The binder covered a surface of the ATP synthase epsilon chain made up of an exposed β-strand, the loops at either end of it, and parts of the neighbouring strands and helices. The structures and binding effects described here were all computed, and none was measured.

The target had the sequence: MSNLQIKFKIVTPEKTVFEDVVDQATLPTTDGEITILPNHRSYIANLKAGELMLKKGEEEILLSISGGFIEFHENELIILADTAERAEEIDLARAEEGRKKAEELKSQVVSMDENEYARVAVAIQKESARIRVARKHYTKRGMKME

The starting design, a 92-residue minibinder, had the sequence: SDDEDEEELVPHRRLPFTIDGRRYVAEVRVPQPRRDGGLVVVRVPGLPDDIGTDTYVWYDERDPNIALIEIKFSSDSGNTVRERIRVRLPER

In silico complex, binder last:
Amino acid sequence: MSNLQIKFKIVTPEKTVFEDVVDQATLPTTDGEITILPNHRSYIANLKAGELMLKKGEEEILLSISGGFIEFHENELIILADTAERAEEIDLARAEEGRKKAEELKSQVVSMDENEYARVAVAIQKESARIRVARKHYTKRGMKME
Amino acid sequence: SDDEDEEELVPHRRLPFTIDGRRYVAEVRVPQPRRDGGLVVVRVPGLPDDIGTDTYVWYDERDPNIALIEIKFSSDSGNTVRERIRVRLPER
């Protein structure tokens, strides 16, 4: 029996961003949003920019990620992320400004090639995820950003 | 032919919902005994980036192999929609 939990770790090229034991993890992948429960078989997927949510008892732990890759094996979940931020580290005003700038560039799509358009679309996804994660953090605490 | 069994596009469950005045259909693959591990997959064709999806799983109080899966959609405008599915989780 047991009790099953997932040993979870997120690393970026620079550091380990978060490491803990959790009950489940929800991740934005190229195959859709997935939720991994304990005892799932080995699984590998590519990550999109988006929200990462971890459940540990009654606690929800929120992070924003910009992309990367996951490997799940034997109840260990490792995320190799390009960037990752915990909810409390996100500057909501700067994230909102970043999305506004990316959306303005997108309006110039007639003058962009496909690579530039794809980079702008990814930027919108990244900033939208950062905004959503930050807003959830403030809503849960009942606080304003200042 | 059995077009009802379109493997490439067959969702395990289809959950229509409306948020911010527009209709969507969430395609949800839920864990099933003997076919899948403990993986829930949610796709929503056409969903804008400013609508988030959160998935939560709770275990039934009487039978820990039965789970309630709740999928919450929330928009930047503050609107939310929740869908709930009850399933039997696969054994190891």
């Amino acid at each position: 029996m047991s009790n099953l939990q997932i040993k979870f770790k997120i690393v970026t090229p620079e550091k380990t961003v978060f490491e803990d034991v959790v009950d489940q993890a929800t991740l934005p992948t190229t195959d859709g949003e997935i939720t991994i429960l304990p005892n799932h078989r080995s699984y590998i997927a590519n990550l999109k920019a988006g929200e990462l949510m971890l459940k540990k008892g009654e606690e929800e732990i929120l992070l924003s990620i910009s992309g990367g890759f996951i490997e799940f094996h034997e109840n260990e979940l490792i995320i190799l992320a390009d960037t990752a931020e915990r909810a409390e580290e996100i500057d909501l005003a700067r994230a909102e400004e970043g999305r506004k700038k990316a959306e303005e560039l997108k309006s110039q799509v007639v003058s962009m090639d496909e690579n530039e358009y794809a980079r702008v679309a990814v930027a919108i996804q990244k900033e939208s995820a950062r905004i959503r994660v930050a807003r959830k953090h403030y809503t849960k605490r009942g606080m304003k950003m200042e | 032919s059995d077009d009802e069994d379109e493997e490439e596009l067959v969702p395990h469950r289809r959950l229509p919902f409306t948020i911010d005045g527009r209709r969507y259909v969430a395609e949800v693959r839920v864990p099933q005994p003997r076919r899948d591990g403990g993986l829930v997959v949610v796709r929503v064709p056409g969903l804008p980036d400013d609508i988030g999806t959160d998935t939560y799983v709770w275990y039934d109080e009487r039978d820990p192999n039965i789970a309630l899966i709740e999928i919450k959609f929330s928009s930047d405008s503050g609107n939310t929609v929740r869908e709930r599915i009850r399933v039997r989780l696969p054994e190891r």

The binder's third strand paired with target Glu33 and Thr35 through backbone hydrogen bonds. Its fourth strand lay against the adjoining target sheet, while loop residues Asp49 and Asp76 reached the arginine-rich target helices. Each mutant was compared with the working design, the best sequence found up to that point.

## Mutant 1: positions 39 and 54

For Leu39Met+Asp54Asn, the model expected binding to hold, and the working design stayed unchanged. On the third strand, methionine packed as leucine had, against target Ile34, Ile36, His40 and Tyr43. On the fourth, neutral Asn54 gave up a salt bridge to target Lys136, escaped the like charge of target Glu51, and bonded through its backbone to target Glu33. These effects may have cancelled.

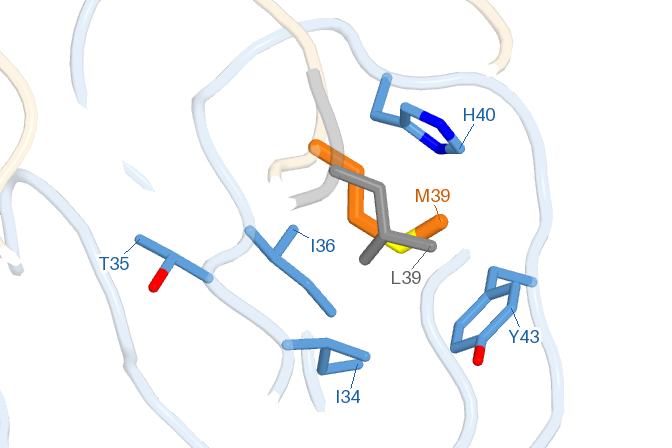
Leu39Met beside target Ile34, Ile36, His40 and Tyr43, with the old side chain gray, the new one orange and target residues blue. These views use one predicted model apiece and draw its polar contacts as dashes; only those that persist from model to model count as bonds in the text.

## Mutant 2: positions 39 and 55

The Leu39Met+Thr55Val variant was predicted to associate about as readily as the working design, and was not retained. Met39 missed target Ile36 this time. Valine, lacking threonine's hydroxyl, lost the hydrogen bond to target Glu33 but packed against target Thr26 and bonded to it through the backbone. Binder Val57 also reached target Thr35, so new contacts perhaps offset the losses.

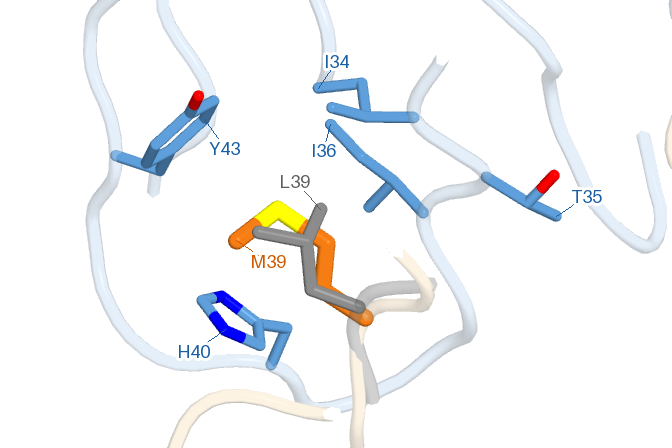
Leu39Met with target Ile34, Thr35, Ile36, His40 and Tyr43.

## Mutant 3: positions 40 and 42

Val40Ala+Val42Leu was dropped as a far weaker predicted binder. The two valines had paired their backbones with target Thr35 and Glu33, and without them the binder could not be placed reliably. Alanine and leucine favour strands less than β-branched valine does, so the pairing strand may have been destabilised.

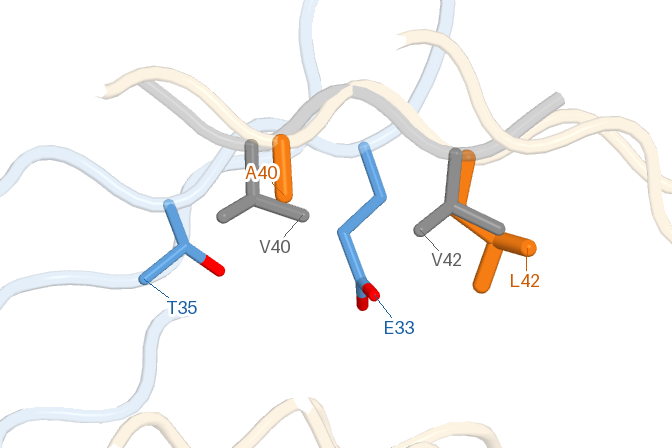
Val40Ala+Val42Leu near target Glu33 and Thr35.

## Mutant 4: positions 37 and 43

With Gly37Ser+Arg43Lys, the computed change in binding was a decrease. Loop residue 37 exchanged a glancing contact with target His40 for one with target Asn39, and Lys43 rested against target Asp31 as arginine had. Farther away, binder Asp76 lost its salt bridges to target Arg99 and Arg135. That loss may have mattered, although the local contacts did not explain it.

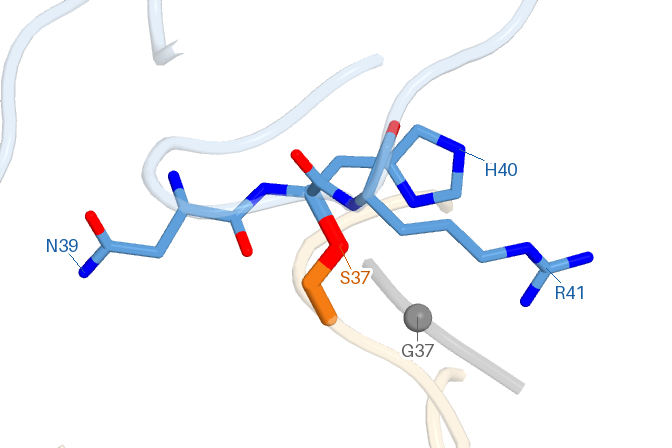
Gly37Ser beside target Asn39, His40 and Arg41.

## Mutant 5: positions 51 and 52

Grafting Ile51Val+Gly52Asp onto the working design loosened its predicted grip. Both original fourth-strand residues had only brushed target Arg132. Val51 made no lasting contact, whereas Asp52 formed a salt bridge with that arginine but also lay close to target Glu51. This repulsion, together with the renewed loss of both salt bridges from binder Asp76, probably outweighed the gain.

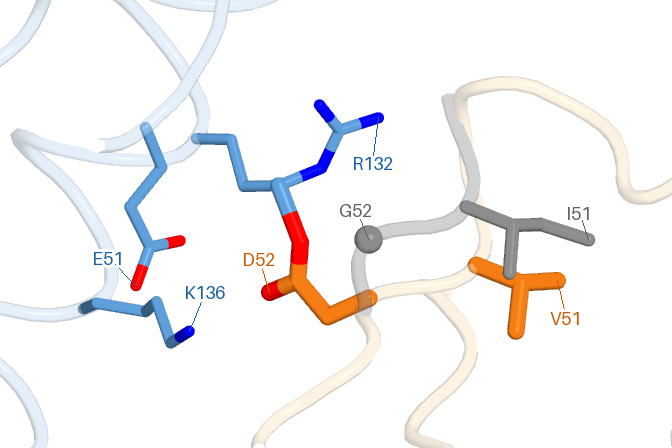
Ile51Val+Gly52Asp with target Glu51, Arg132 and Lys136.

## Mutant 6: positions 39 and 92

For Leu39Tyr+Arg92Phe, the model expected binding to fall, and no dependable complex emerged. Arg92, at the binder's C-terminus, had had no stable contact, while Leu39 had sat among target Ile34, Ile36, His40 and Tyr43. A rigid ring with a polar hydroxyl may have fitted that largely hydrophobic site poorly, although the two replacements were not separated.

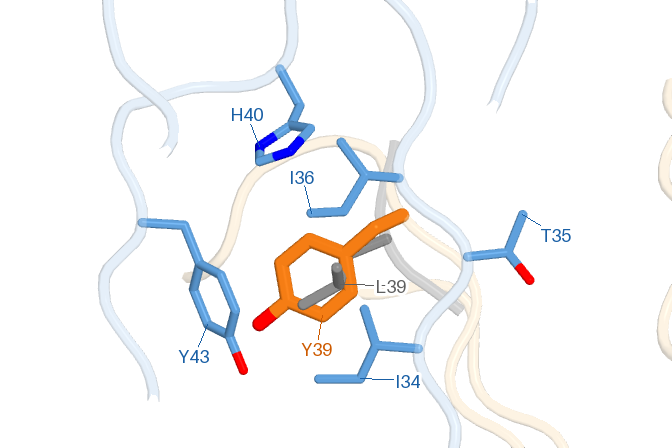
Leu39Tyr among target Ile34, Ile36, His40 and Tyr43.

## Mutant 7: positions 38 and 40

The Gly38Val+Val40Phe variant was predicted to associate less readily than the working design. Gly38, in the loop entering the third strand, had paired its backbone with target Leu37, and Val40 had done so with target Thr35. The mutant's placement was too uncertain to show what became of these bonds. A bulky ring within the paired segment was one plausible cause.

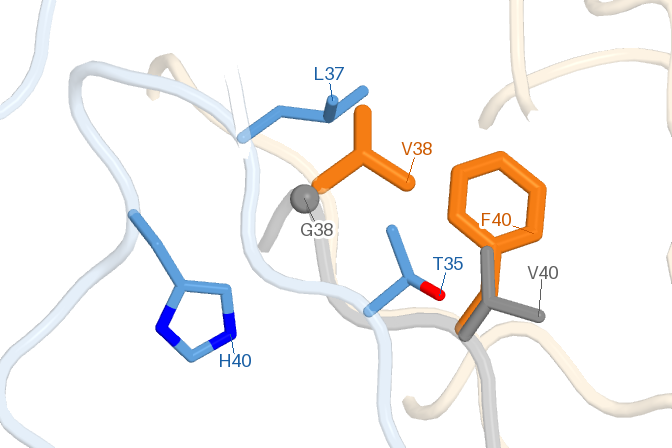
Gly38Val+Val40Phe near target Thr35, Leu37 and His40.

## Mutant 8: positions 49 and 54

Asp49Thr+Asp54His was set aside, with weaker binding predicted. Thr49 preserved the packing against target Gln125 and the backbone bond to target Arg132. His54 exchanged the salt bridge with target Lys136 for hydrogen bonds to target Glu33, Glu51 and Lys136, and packed against target Met53. The richer contacts did not account for the decline, which may have reflected removing two negative charges near the basic helices.

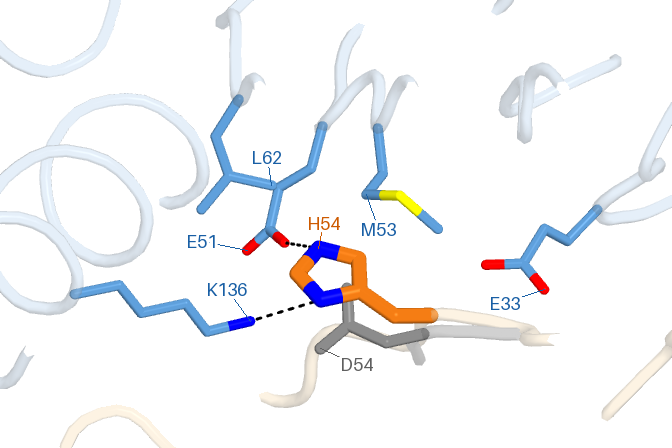
Asp54His with target Glu33, Glu51, Met53 and Lys136.

## Mutant 9: positions 49 and 53

With Asp49His+Thr53Arg, the computed change was a large decrease in binding, and the binder's position became uncertain. Asp49 had touched target Gln125 and Arg132, and Thr53 had packed against target Glu33. Although arginine could in principle pair with that glutamate, both new side chains were larger and together made the binder more positive, which may have suited the nearby basic helices poorly.

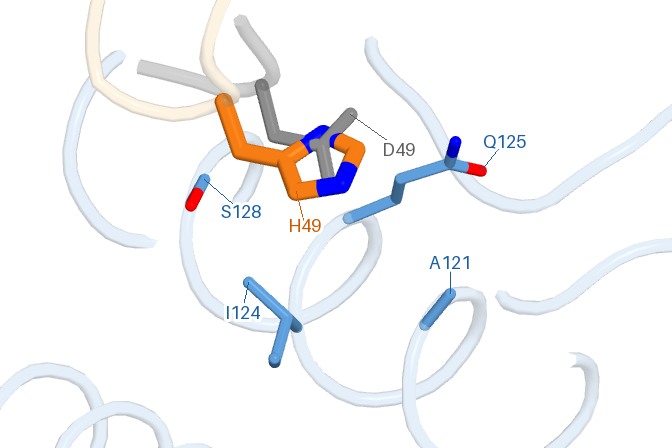
Asp49His beside target Ala121, Ile124, Gln125 and Ser128.

## Mutant 10: positions 42 and 54

Introducing Val42Ile+Asp54Glu weakened the predicted hold on the target. Ile42 maintained the backbone pairing with target Glu33. The longer Glu54 kept the salt bridge to target Lys136, added packing against it, and no longer lay close to target Glu51. These apparently favourable contacts left the result unexplained.

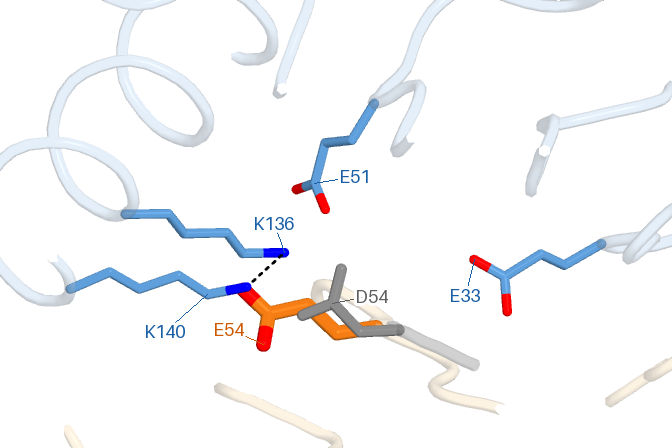
Asp54Glu with target Glu33, Glu51, Lys136 and Lys140.

## Mutant 11: positions 4 and 38

For Glu4Asp+Gly38Val, the model expected binding to rise greatly, and this mutant became the working design. Residue 4, in the first helix, had no lasting target contact in either form. Val38 kept glycine's backbone bond to target Leu37, binder Val57 gained packing against target Thr35, and binder Arg34 came near the like charge of target Arg41.

Valine restricts a backbone far more than glycine does and may have held the entry to the third strand ready for pairing, though neither replacement was tested alone. The result also pointed to Val40Phe as the likelier difficulty in mutant 7.

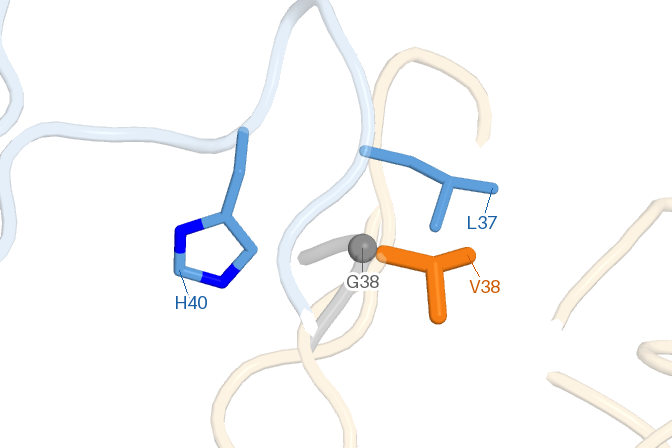
Gly38Val beside target Leu37 and His40.

## Mutant 12: positions 39 and 57

The Leu39Ile+Val57Ile variant was predicted to associate less readily than the new working design. Isoleucine, which branches nearer the backbone than leucine, lost contact with target Ile34 at position 39. Ile57 still packed against target Thr35 and Leu37 but lacked the backbone bond to target Gln24, and binder Arg43 left target Asp31. Hydrophobicity was conserved, so shape was the likelier problem.

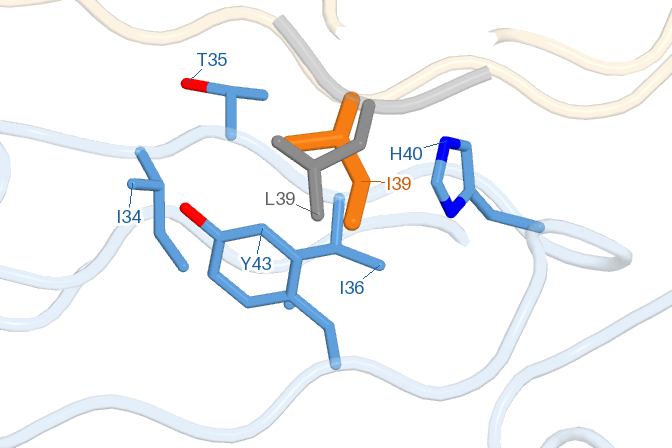
Leu39Ile among target Ile34, Ile36, His40 and Tyr43.

## Mutant 13: positions 36 and 39

Asp36Leu+Leu39Phe was discarded, its predicted binding being much poorer. Loop residue 36 exchanged a backbone bond to target Asn39 for backbone pairing and packing with target Arg41, while binder Arg34 moved away from that arginine. Binder Val38 gained packing against target Leu37, but Phe39 lost target Tyr43. The loop appeared to have rearranged, and either the ring or the missing aspartate could have been responsible.

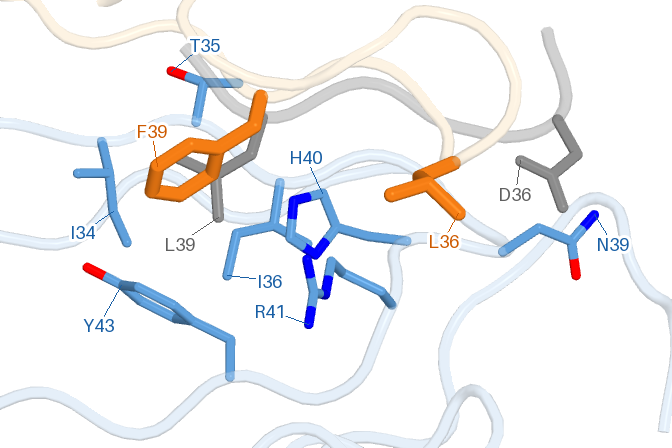
Asp36Leu+Leu39Phe with target Ile34, Ile36, Asn39, His40, Arg41 and Tyr43.

## Mutant 14: positions 37 and 49

With Gly37Asn+Asp49Glu, computed binding decreased sharply. Where glycine had merely grazed the target loop, Asn37 hydrogen-bonded to target His40 and the backbone of target Arg41. Glu49, however, lost the packing against target Gln125 and the backbone bond to target Arg132, which it now only skimmed. Charge alone therefore seemed insufficient at position 49, and losing glycine's flexibility may have added to the cost.

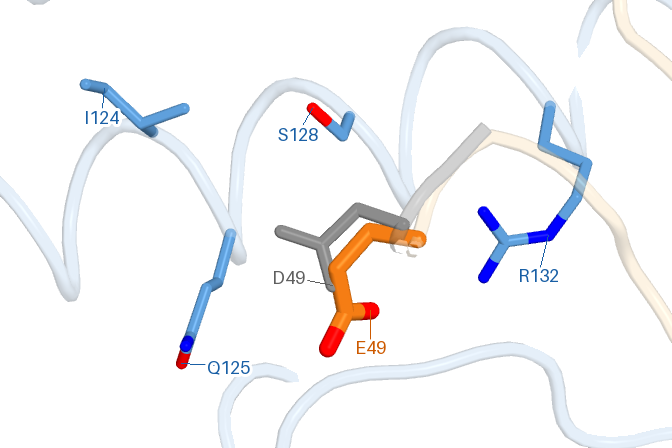
Asp49Glu beside target Ile124, Gln125, Ser128 and Arg132.

## Mutant 15: positions 39 and 74

Grafting Leu39Met+Ser74Asp onto the working design improved its predicted grip, and both replacements were carried forward. Met39 retained all of leucine's packing partners. On the fifth strand, Ser74 had made no stable contact, whereas Asp74 lightly touched target Lys136. Since mutants 1 and 2 had carried Leu39Met without benefit, added negative charge near the basic helices was an attractive explanation, but no salt bridge appeared and Asp74 was never tested alone.

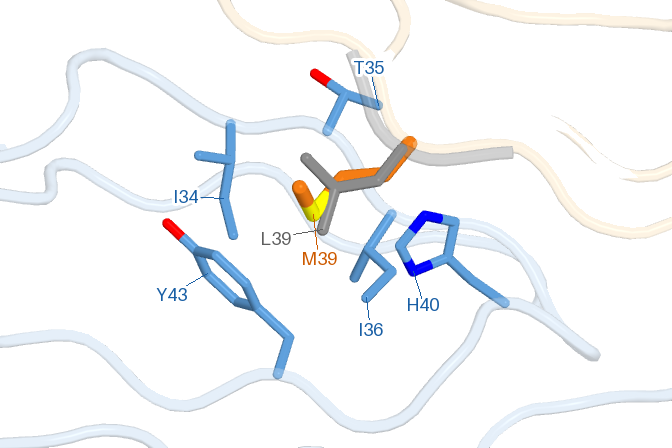
Leu39Met against target Ile34, Ile36, His40 and Tyr43.

## Mutant 16: positions 34 and 37

For Arg34Lys+Gly37Val, the model expected binding to fall steeply. Arg34 had hydrogen-bonded to the backbone of target Asn39 despite the nearby target Arg41, whereas Lys34 made no lasting contact. Val37 brushed a shifted stretch of the target, extending to Tyr43, and binder Met39 lost target Ile36 and His40. As every replacement of Gly37 had accompanied a decline, this loop may have needed glycine's conformational freedom.

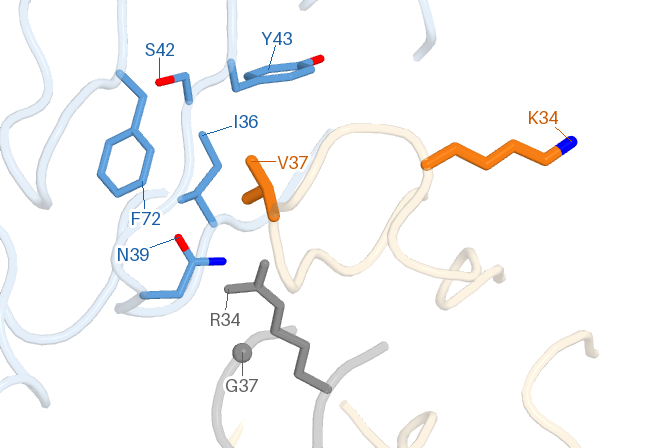
Arg34Lys+Gly37Val near target Ile36, Asn39, Ser42 and Tyr43, with the old binder laid onto the new pose.

## Mutant 17: positions 31 and 53

The Pro31Tyr+Thr53Lys variant was predicted to associate far less readily than the working design. Tyr31, like the loop proline, only grazed target His40, and Lys53 turned threonine's packing against target Glu33 into a salt bridge. Binder Glu7 reached target Arg41 as binder Arg34 withdrew. These contacts did not explain the decline. Losing proline's rigidity may have contributed, as may a long basic residue at position 53, a feature shared with mutant 9.

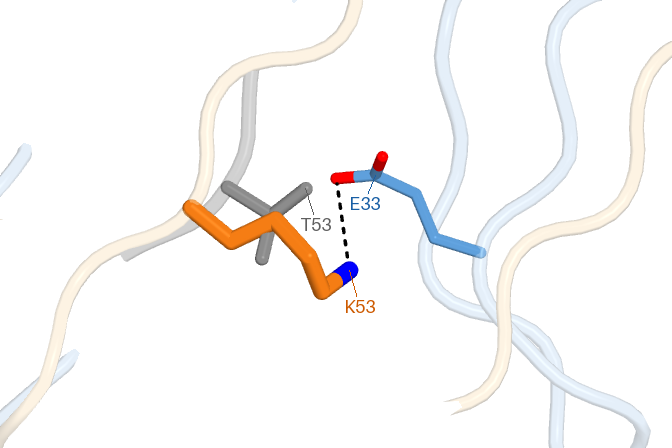
Thr53Lys beside target Glu33.

## Mutant 18: positions 43 and 61

Arg43Lys+Glu61Ile was not kept, as it was predicted to bind less well. Lys43 packed against target Gly32 instead of target Asp31, and loop residue 61 had no persistent contact in either form. Arg43Lys had also featured in mutant 4, suggesting a preference for arginine's broader guanidinium group, although the contacts offered little explanation.

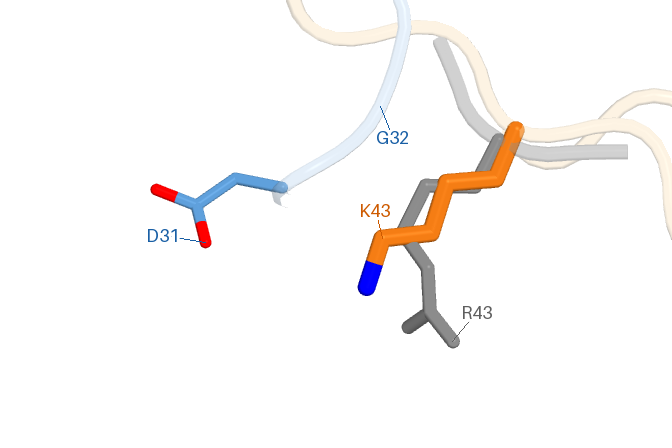
Arg43Lys with target Asp31 and Gly32.

## Mutant 19: positions 39 and 52

With Met39Phe+Gly52Trp, the computed change in binding was a large decrease. Phe39 kept methionine's partners, and Trp52 packed against target Arg132, which glycine had only brushed. Binder Arg34 moved away from target Arg41, and binder Asp76 lost its salt bridge to target Arg135. That bridge had also broken in mutant 5, so a side chain at position 52 may have disturbed the fit against the helices.

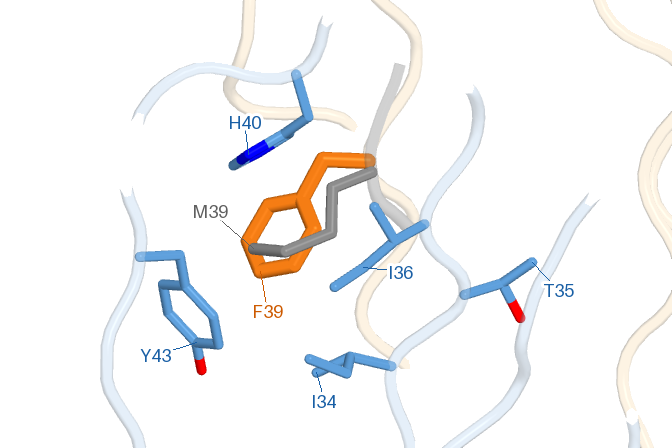
Met39Phe among target Ile34, Ile36, His40 and Tyr43.

## The final design and the target's preferences

The best design overall was mutant 15, which carried Glu4Asp+Gly38Val+Leu39Met+Ser74Asp. It was predicted to bind far better than the starting design, through a confidently modelled interface.

Its sequence was: SDDDDEEELVPHRRLPFTIDGRRYVAEVRVPQPRRDGVMVVVRVPGLPDDIGTDTYVWYDERDPNIALIEIKFDSDSGNTVRERIRVRLPER

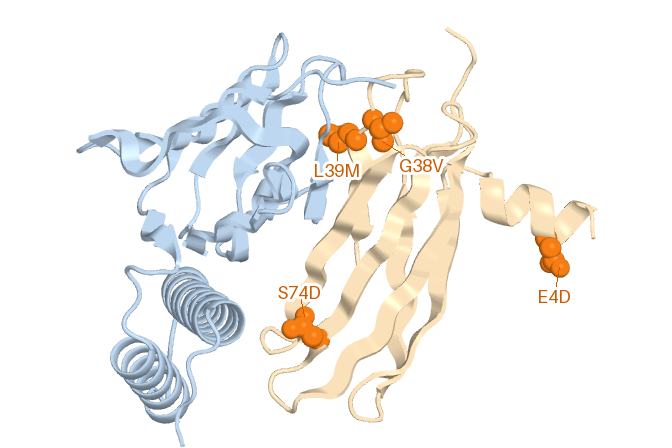
The whole final complex, with the target pale blue, the binder pale orange and the side chains that differ from the start as orange spheres.

Because replacements always came in pairs, the preferences at single positions remained inferences. Above all, the predictions favoured backbone pairing of binder residues 38, 40 and 42 with target Leu37, Thr35 and Glu33, with valine at all three. Binder position 39 was best served by leucine or methionine, packed among target Ile34, Ile36, His40 and Tyr43. Around this core, the favoured design kept Arg34, Asp36 and Gly37 along the target loop, Arg43 against target Asp31, and Tyr56 and Val57 on the target sheet.

Facing the basic helices, the predictions favoured short acidic side chains: binder Asp49 by target Gln125 and Arg132, Asp76 bridging target Arg99 and Arg135, and Asp74 near target Lys136. Position 54 appeared to accept aspartate or asparagine. They disfavoured aromatic rings at binder positions 39 and 40, isoleucine at 39, replacement of Gly37 or Gly52, and long basic residues at 53, even where such changes added a contact of their own.